The surface covered by the binder lay where several helices met a short stretch of strand and loop. It had a hydrophobic middle, built from valine, alanine, leucine and methionine, with exposed backbone at a pair of glycines and acidic side chains around the rim. It belonged to a glutaredoxin domain-containing protein from Micromonas, and the binder was a nanobody.

Target sequence: MTRLTGLVSGKIESNDVVVWAKSWCPYCDKVKALFQTMEVTHLAVDLDKFNEEKALVKVLTEMTGQRTVPNVFIGGAHVGGCDDTMALKESGELQRMLKDLGVSFKDDA

Starting nanobody: QVQLQESGGGLVQAGGSLRLSCAASGSISNIVNTGWYRQAPGKEREFVATIFSSGVTLYADSVKGRFTISRDNAKNTVYLQMNSLKPEDTAVYYCAVVQRRYWGGSEYEFYWGQGTQVTVSS

Modelled complex:
Amino acid sequence: MTRLTGLVSGKIESNDVVVWAKSWCPYCDKVKALFQTMEVTHLAVDLDKFNEEKALVKVLTEMTGQRTVPNVFIGGAHVGGCDDTMALKESGELQRMLKDLGVSFKDDA
Amino acid sequence: QVQLQESGGGLVQAGGSLRLSCAASGSISNIVNTGWYRQAPGKEREFVATIFSSGVTLYADSVKGRFTISRDNAKNTVYLQMNSLKPEDTAVYYCAVVQRRYWGGSEYEFYWGQGTQVTVSS
Repeated sequence: MTRLTGLVSGKIESNDVVVWAKSWCPYCDKVKALFQTMEVTHLAVDLDKFNEEKALVKVLTEMTGQRTVPNVFIGGAHVGGCDDTMALKESGELQRMLKDLGVSFKDDA
Repeated sequence: QVQLQESGGGLVQAGGSLRLSCAASGSISNIVNTGWYRQAPGKEREFVATIFSSGVTLYADSVKGRFTISRDNAKNTVYLQMNSLKPEDTAVYYCAVVQRRYWGGSEYEFYWGQGTQVTVSS
């Protein structure tokens, strides 16, 4: 396992919600805002802040088949991008996943 | 330790069906999701489907409507029903189980099966 592979897997393994992102990306901002509004603890990693950005993207692609950001993981599982995450929220499935994982969130009721 | 036993792979004609099984044994408490990934020769591993302990399911776009993931809690087994198979589905399919290390914590451990070959002929 390379150092960068270990960095990526370590963050996924140690955080309930991970958003792999780029600091300039509006779809990434939308996903970050979703979790912020829901008051969900999450790790957002801006890949463009690393000198190794291209290699980190390659690691994520080799793990999941997704080369784009945002790239979201919940409970260690690959969820997908912005549209995937928003669809889970709209259906109520995101809330059910978080509840079952014991992750606190604010319901919009 | 979680041990995984995969089965159900094989050779099938295009348009056919297969059901993959992933039986988990050992220290299986706190499993939070189980998923399937696949890797064709010379290609990157790709996500196929996941089922969470909540019952929520996720699918890759390429398999939506054709594949169904399900769970039998009595047998600690997760199934992938693959219908309308295409030659592009040819790959080694890997089961992956995610287990929370400690209740209340945010650390997860991953366990992978050995893989089972699915070959779809035209």

Every structure and outcome here was computed, and no affinity was measured. Residues are numbered sequentially along each chain, without an antibody numbering scheme. Each round mutated the incumbent, meaning the best design so far, and was judged against it.

## Round 1: Trp103 and Phe110

The binder first received Trp103→Gly + Phe110→Trp, both in CDR3. Trp103 had only grazed target Asp100, while Phe110 lay against target Glu13 and Gly76. The modelled interaction got stronger, and this design became the incumbent.

Trp110 kept that packing and added a hydrogen bond to the backbone of target Glu13, something an indole NH can do and a phenyl ring cannot. Gly103 made no lasting contact, and the binder's Arg100 and Ser106 lost hydrogen bonds to target backbone. The new bond may have helped, but the mutations came together, so neither could claim the gain.

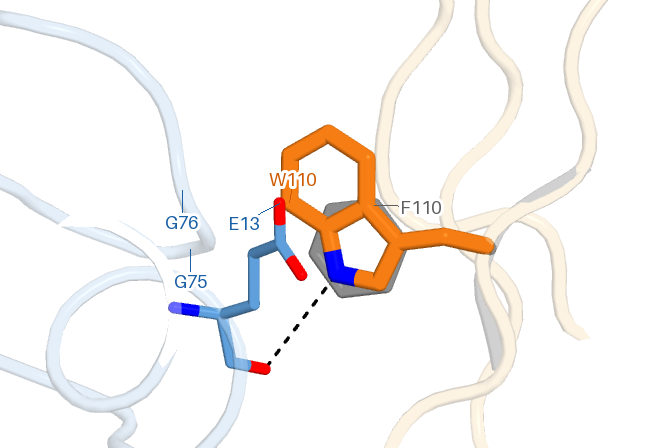
Phe110→Trp near target Glu13, Gly75 and Gly76, with the old binder laid onto the new pose, the old side chain gray, the new one orange and target residues blue. Here and below, any dashes link polar atoms that lie close in one sampled model; the description keeps to bonds found in a majority of the models.

## Round 2: Val32

In CDR1, Val32→Asp replaced a side chain that rested on target Asp100 and Leu101. Predicted affinity decreased sharply, and no reliable binding pose emerged. A carboxylate there would probably be repelled by the target's aspartate and make a poor partner for its leucine.

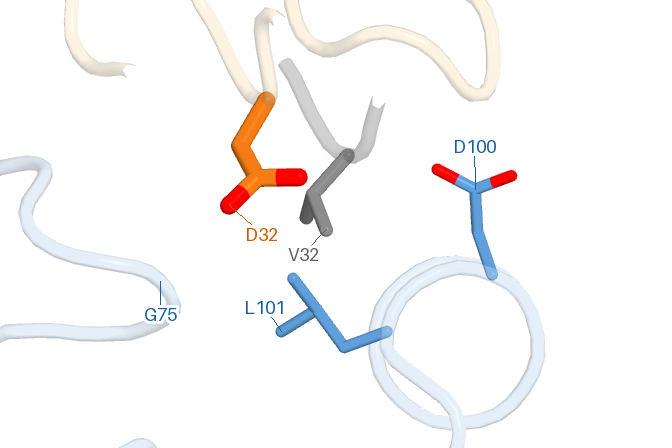
Val32→Asp with target Gly75, Asp100 and Leu101.

## Round 3: Trp110

Trp110→Gln removed the ring that packed against target Glu13 and Gly76 and hydrogen-bonded to the Glu13 backbone. The modelled interaction got much weaker.

Gln110 found no stable partner, the pose shifted, and the binder's framework residues Glu44 and Phe47 lost contacts. Glutamine can donate a hydrogen bond too, so the missing ingredient was probably a broad aromatic face, which suits the flat surface beside a glycine.

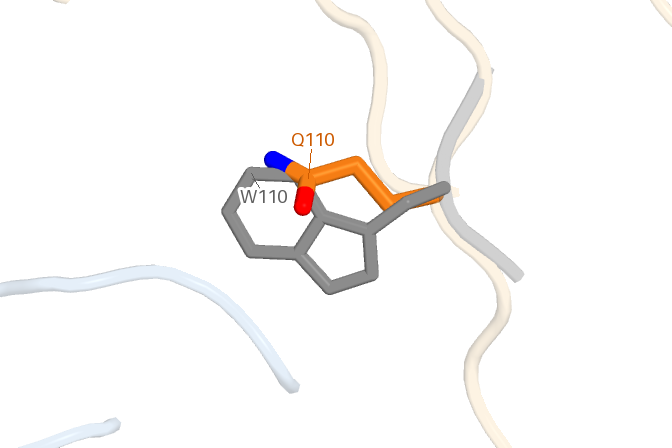
Trp110→Gln, with the old binder laid onto the new pose and no target residue near enough to draw.

## Round 4: Val56 and Val98

Next came Val56→Tyr + Val98→Leu. Val56, in CDR2, sat against target Glu93, Arg96 and Met97, while Val98, in CDR3, just brushed target Gly75. A large decrease in predicted affinity followed, and the complex could not be modelled with confidence. Both replacements added bulk, so crowding was plausible at either site.

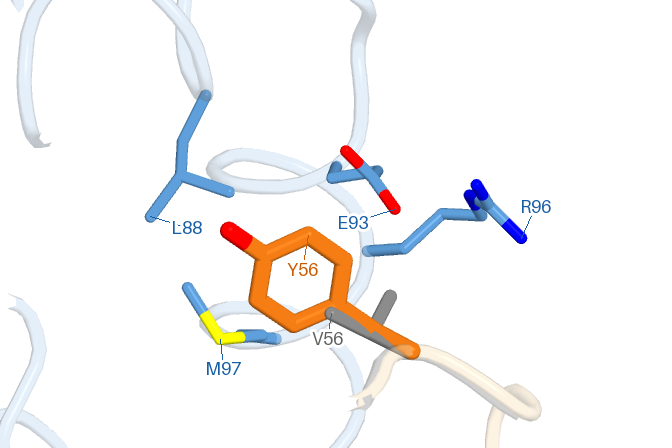
Val56→Tyr among target Leu88, Glu93, Arg96 and Met97, with the variant laid onto the earlier pose.

## Round 5: Phe52

Phe52→Tyr added a hydroxyl to a CDR2 ring that packed against target Ala77, Met97 and Asp100. The modelled interaction got far weaker.

Tyr52 hydrogen-bonded to the backbone of target Ile74 and still touched Met97 and Asp100, but it lost Ala77. The likely lesson was that a new hydrogen bond need not repay the cost of burying a polar group and disturbing a close hydrophobic fit.

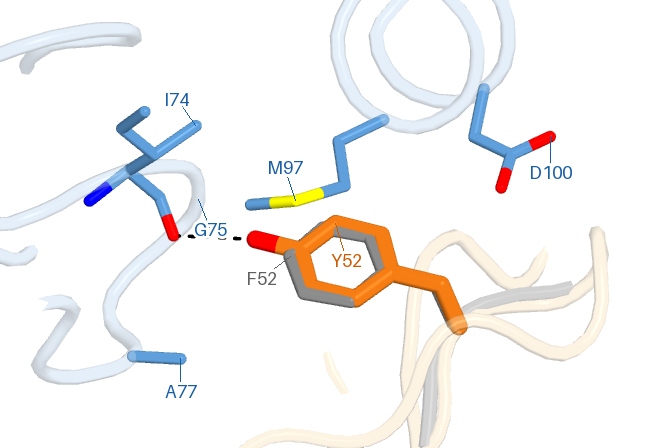
Phe52→Tyr with target Ile74, Gly75, Ala77, Met97 and Asp100.

## Round 6: Ser54 and Ser106

Ser54→Arg + Ser106→Asn changed CDR2 and CDR3 together. Ser54 had hydrogen-bonded to target Asp100 through both backbone and side chain, whereas Ser106 had only skimmed target Ser14 and Asp16. Predicted affinity decreased steeply.

The pose moved, and Arg54 ended up at another part of the rim, touching target Glu13 and Gly75 and forming a salt bridge with Asp16. Asn106 made only glancing contact with target Lys11. Perhaps arginine could not fit where serine had, although the pairing left the cause open.

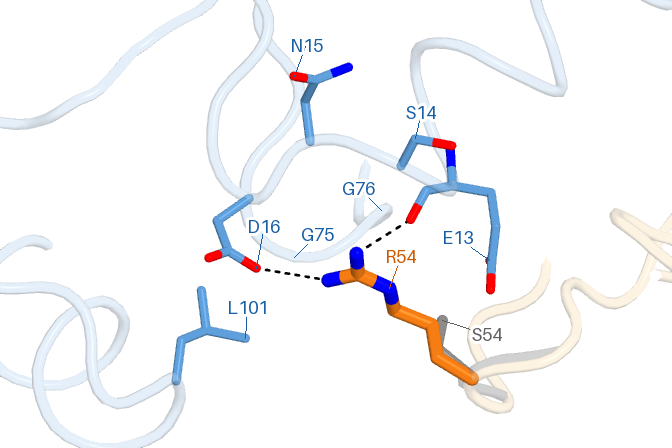
Ser54→Arg near target Glu13, Asp16 and Gly75, with the old binder laid onto the new pose.

## Round 7: Phe52 and Ser54

Phe52→Met + Ser54→Arg altered both the ring on target Ala77, Met97 and Asp100 and the serine bonded to that aspartate. The modelled interaction got much weaker, with no dependable pose. Methionine is hydrophobic but may not have filled the space like a rigid ring, and the arginine could equally have been responsible.

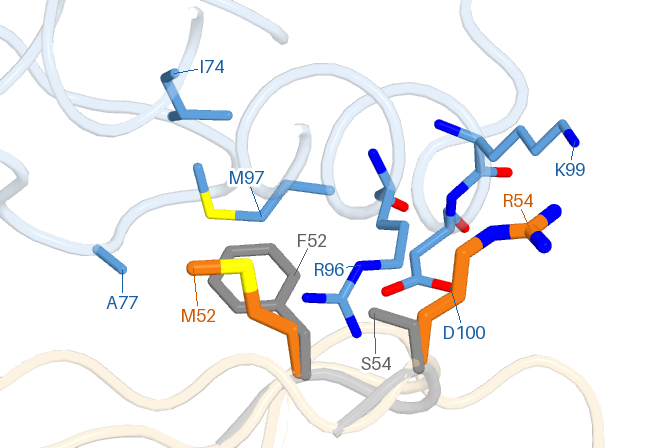
Phe52→Met + Ser54→Arg near target Ala77, Met97 and Asp100, with the variant laid onto the earlier pose.

## Round 8: Ser53 and Val56

Ser53→Tyr + Val56→Ile enlarged a CDR2 serine hydrogen-bonded to target Asp100 and the valine on target Glu93, Arg96 and Met97. The result was a large decrease in predicted affinity.

Ile56 kept the valine's partners, while Tyr53 leaned on target Asp100 and bonded to it through its own backbone. With so much preserved, the contacts did not explain the loss.

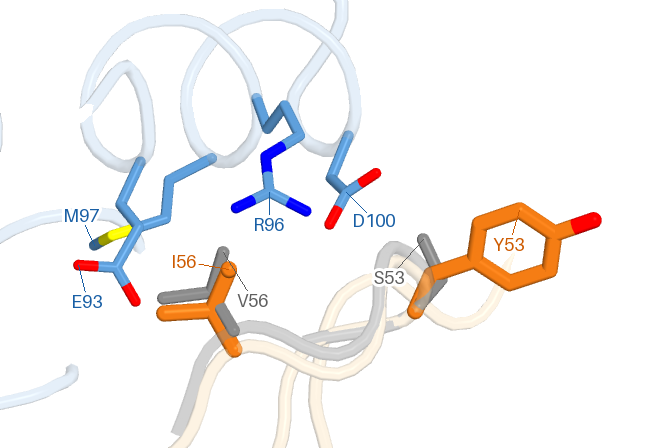
Ser53→Tyr + Val56→Ile with target Glu93, Arg96, Met97 and Asp100.

## Round 9: Tyr108

Tyr108→Arg replaced a CDR3 residue that hydrogen-bonded to target Asp16 and packed against both it and Leu101. Predicted affinity increased, and the variant took over as incumbent.

Arg108 gave up target Leu101 but stayed against Asp16, now forming a salt bridge, and the binder's Ser54 gained contact with target Arg96. A long, positive side chain probably suited this acidic edge better than the neutral phenol had.

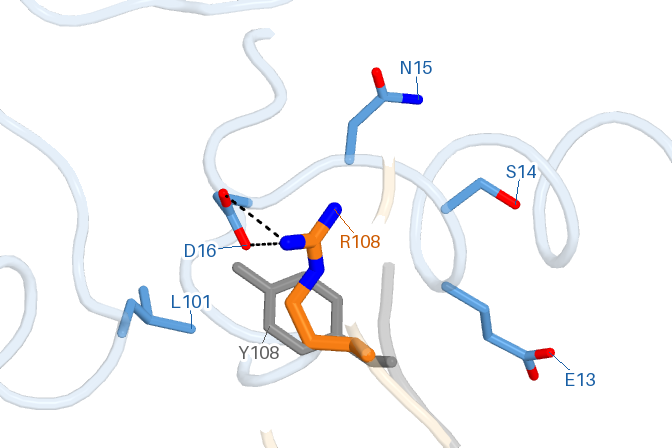
Tyr108→Arg with target Glu13, Ser14, Asn15, Asp16 and Leu101.

## Round 10: Ser53

Ser53→Ala took away a hydroxyl that hydrogen-bonded to target Asp100. Predicted affinity was essentially unchanged, and the incumbent stayed.

Ala53 hardly reached the aspartate. The lost bond apparently contributed little, perhaps because neighbouring Ser54 already engaged the same target residue.

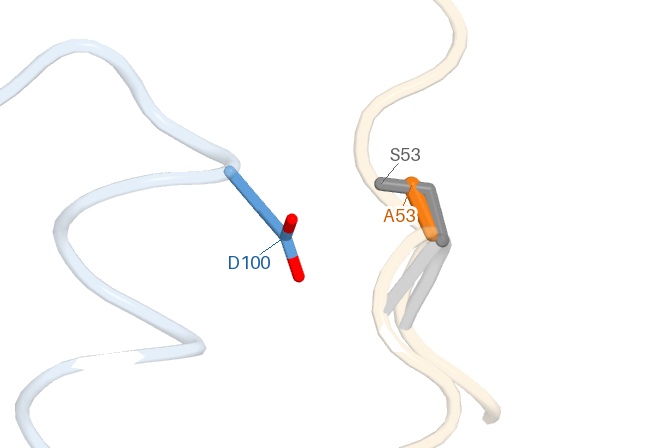
Ser53→Ala beside target Asp100.

## Round 11: Arg108

With Arg108→Gln, a neutral amide replaced the side chain that lay against target Asp16 and formed a salt bridge with it. The modelled interaction got far weaker, and the binder could no longer be placed reliably. Glutamine offered neither arginine's charge nor tyrosine's broad packing surface, which may explain the drop.

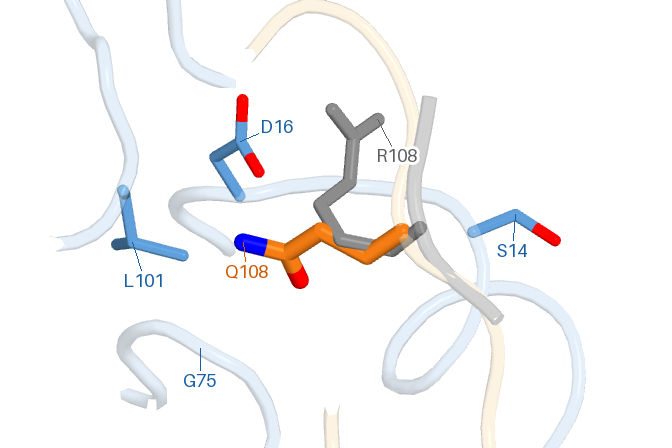
Arg108→Gln near target Ser14, Asp16, Gly75 and Leu101, with the variant laid onto the earlier pose.

## Round 12: Arg108 and Trp110

Arg108→Leu + Trp110→Phe exchanged the binder's partner for target Asp16 and the indole that packed on target Glu13 and Gly76 and bonded to the Glu13 backbone. The modelled interaction held about level, so the incumbent was retained.

Leu108 settled against target Gly75 and Leu101, and Phe110 kept the ring packing without the hydrogen bond. Meanwhile the binder's Arg100 took up a salt bridge with target Asp16 and bonded to the Leu101 backbone. Hydrophobic contact and a substitute charge partner seemed to offset what was lost.

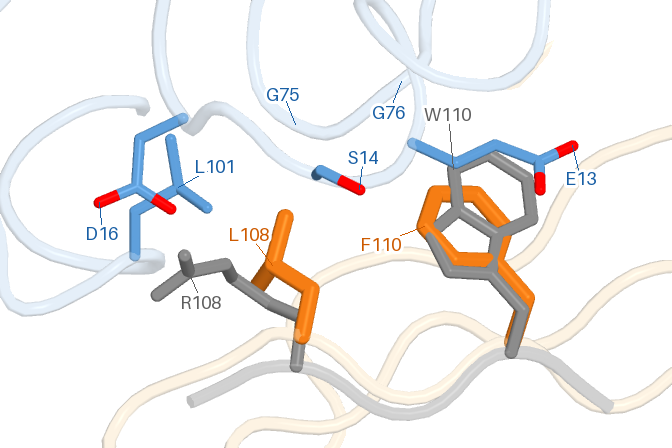
Arg108→Leu + Trp110→Phe with target Glu13, Asp16, Gly75, Gly76 and Leu101.

## Round 13: Phe52 and Ser106

Phe52→Ala + Ser106→Asp combined a change to the ring on target Ala77, Met97 and Asp100 with one at a serine that had no regular target partner. Predicted affinity decreased greatly, and the pose was uncertain. Alanine would likely leave a cavity, but extra negative charge near an acidic surface might also have hurt.

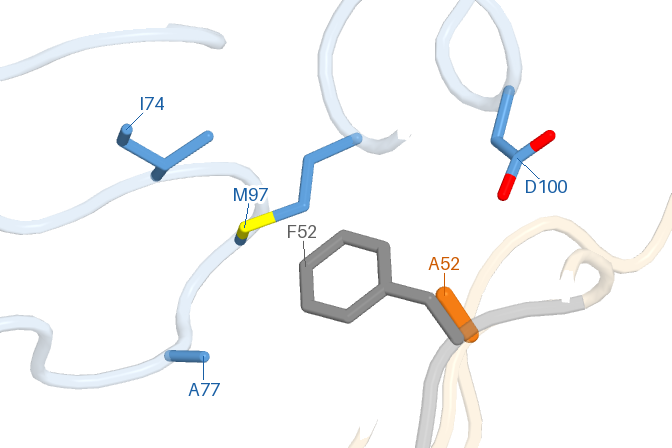
Phe52→Ala with target Ile74, Ala77, Met97 and Asp100.

## Round 14: Val32

Val32→Trp put a large ring where valine had touched target Asp100 and Leu101. Here the modelled interaction got much weaker, without a trustworthy pose. Taken with the aspartate result, this suggested a site that wanted a side chain both nonpolar and compact.

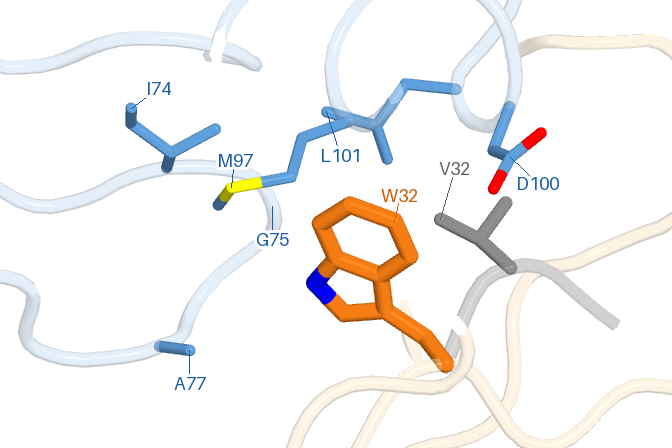
Val32→Trp with target Gly75, Met97, Asp100 and Leu101.

## Round 15: Ser54 and Leu58

Ser54→Lys + Leu58→Asn both fell in CDR2. Ser54 bonded to target Asp100 and touched Arg96, while Leu58 nestled against target Val79, Leu88 and Met97. Predicted affinity decreased markedly, and no convincing complex formed in the model. An amide would be poorly matched to that hydrophobic patch, and lysine might have been cramped or repelled by the target's arginine.

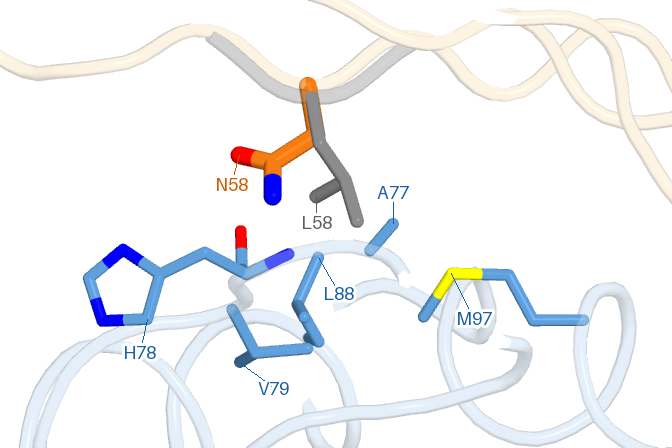
Leu58→Asn near target Val79, Leu88 and Met97, with the variant laid onto the earlier pose.

## Round 16: Val56 and Arg100

Val56→Ile + Arg100→Trp changed the valine on target Glu93, Arg96 and Met97, along with the CDR3 arginine that hydrogen-bonded to the backbone of target Asp100. The modelled interaction got a great deal weaker.

Ile56 again kept its partners, but Trp100 only grazed target Asp100 and Leu101. The binder's Phe52 also came off target Ala77, and its Ser54 off Arg96. Losing the arginine may have mattered, though isoleucine had now featured in two large drops and could not be cleared.

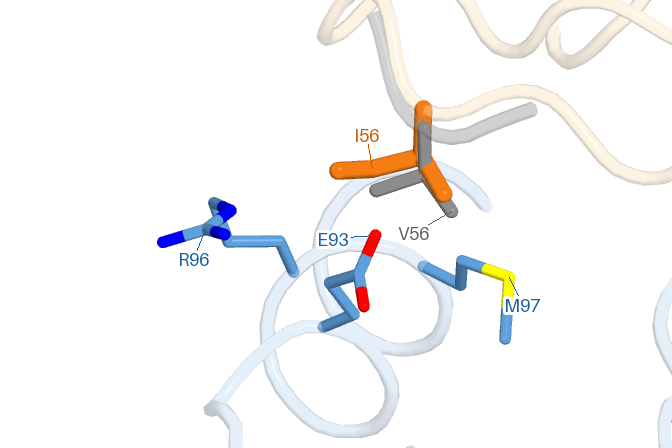
Val56→Ile with target Glu93, Arg96 and Met97.

## Round 17: Ser54 and Leu58

Ser54→Asn + Leu58→Thr revisited the serine at target Arg96 and Asp100 and the leucine on target Val79, Leu88 and Met97. Predicted affinity decreased heavily, leaving the binding mode unresolved. Threonine was probably too short and polar to cover the patch, although asparagine could also have upset the bonds to the aspartate.

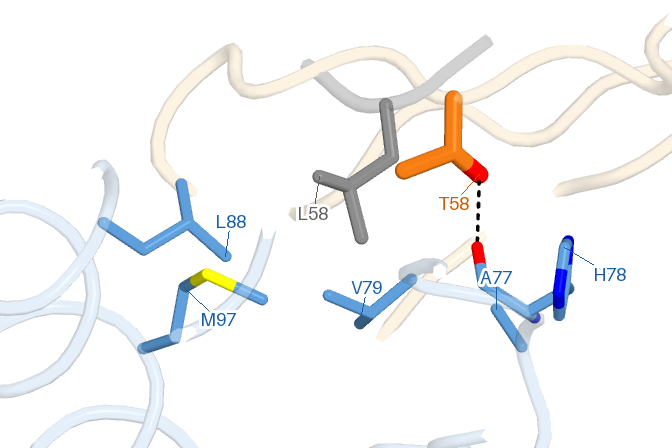
Leu58→Thr with target Ala77, His78, Val79, Leu88 and Met97.

## Round 18: Ser53 and Ser54

Ser53→Thr + Ser54→Tyr enlarged the adjacent serines that hydrogen-bonded to target Asp100, the second of which also touched Arg96. The modelled interaction got far weaker, and no credible pose was found. Since alanine had been tolerated at 53, added bulk in this turn seemed a likelier cause than losing that serine's bond.

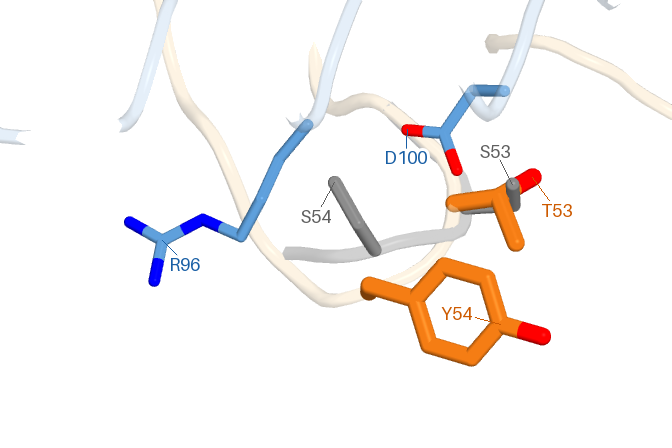
Ser53→Thr + Ser54→Tyr near target Arg96 and Asp100, with the variant laid onto the earlier pose.

## What the target wanted

The best design was the one from round 9, carrying Trp103→Gly + Tyr108→Arg + Phe110→Trp. Its predicted affinity was far higher than that of the start, and its interface was modelled with confidence.

Final nanobody: QVQLQESGGGLVQAGGSLRLSCAASGSISNIVNTGWYRQAPGKEREFVATIFSSGVTLYADSVKGRFTISRDNAKNTVYLQMNSLKPEDTAVYYCAVVQRRYGGGSEREWYWGQGTQVTVSS

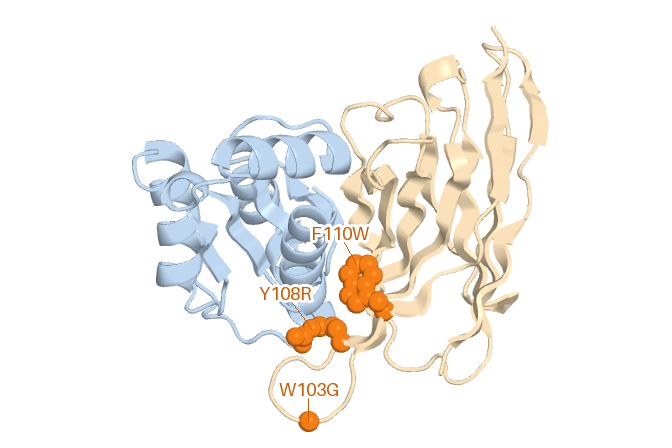
The whole final complex, with the target pale blue, the binder pale orange and side chains that differ from the start as orange spheres.

Over the target's hydrophobic middle, the predictions favored closely fitted nonpolar side chains on the binder: phenylalanine at 52 against Ala77 and Met97, and compact valine at 32 against Leu101. Leu58, Val56 and the small Ser54 bonded to target Asp100 also looked worth keeping, although they were only ever mutated in pairs. Binder position 53 accepted serine or alanine. The binder's Asn33, Tyr37 and Phe47 bonded to target backbone but went untested.

In CDR3, the predictions favored an aromatic ring at 110 over target Glu13 and Gly76, and a positive partner for target Asp16. Arg108 supplied that charge, though leucine did about as well when paired with Phe110, as the binder's Arg100 stepped in.

They argued against charge or bulk at 32, a hydroxyl on the ring at 52, and glutamine at 108 or 110. Less certainly, they disfavored polar residues at 58 and larger ones at 53, 54 and 56. A new hydrogen bond or salt bridge did not guarantee a gain in predicted affinity when the surrounding fit was disturbed.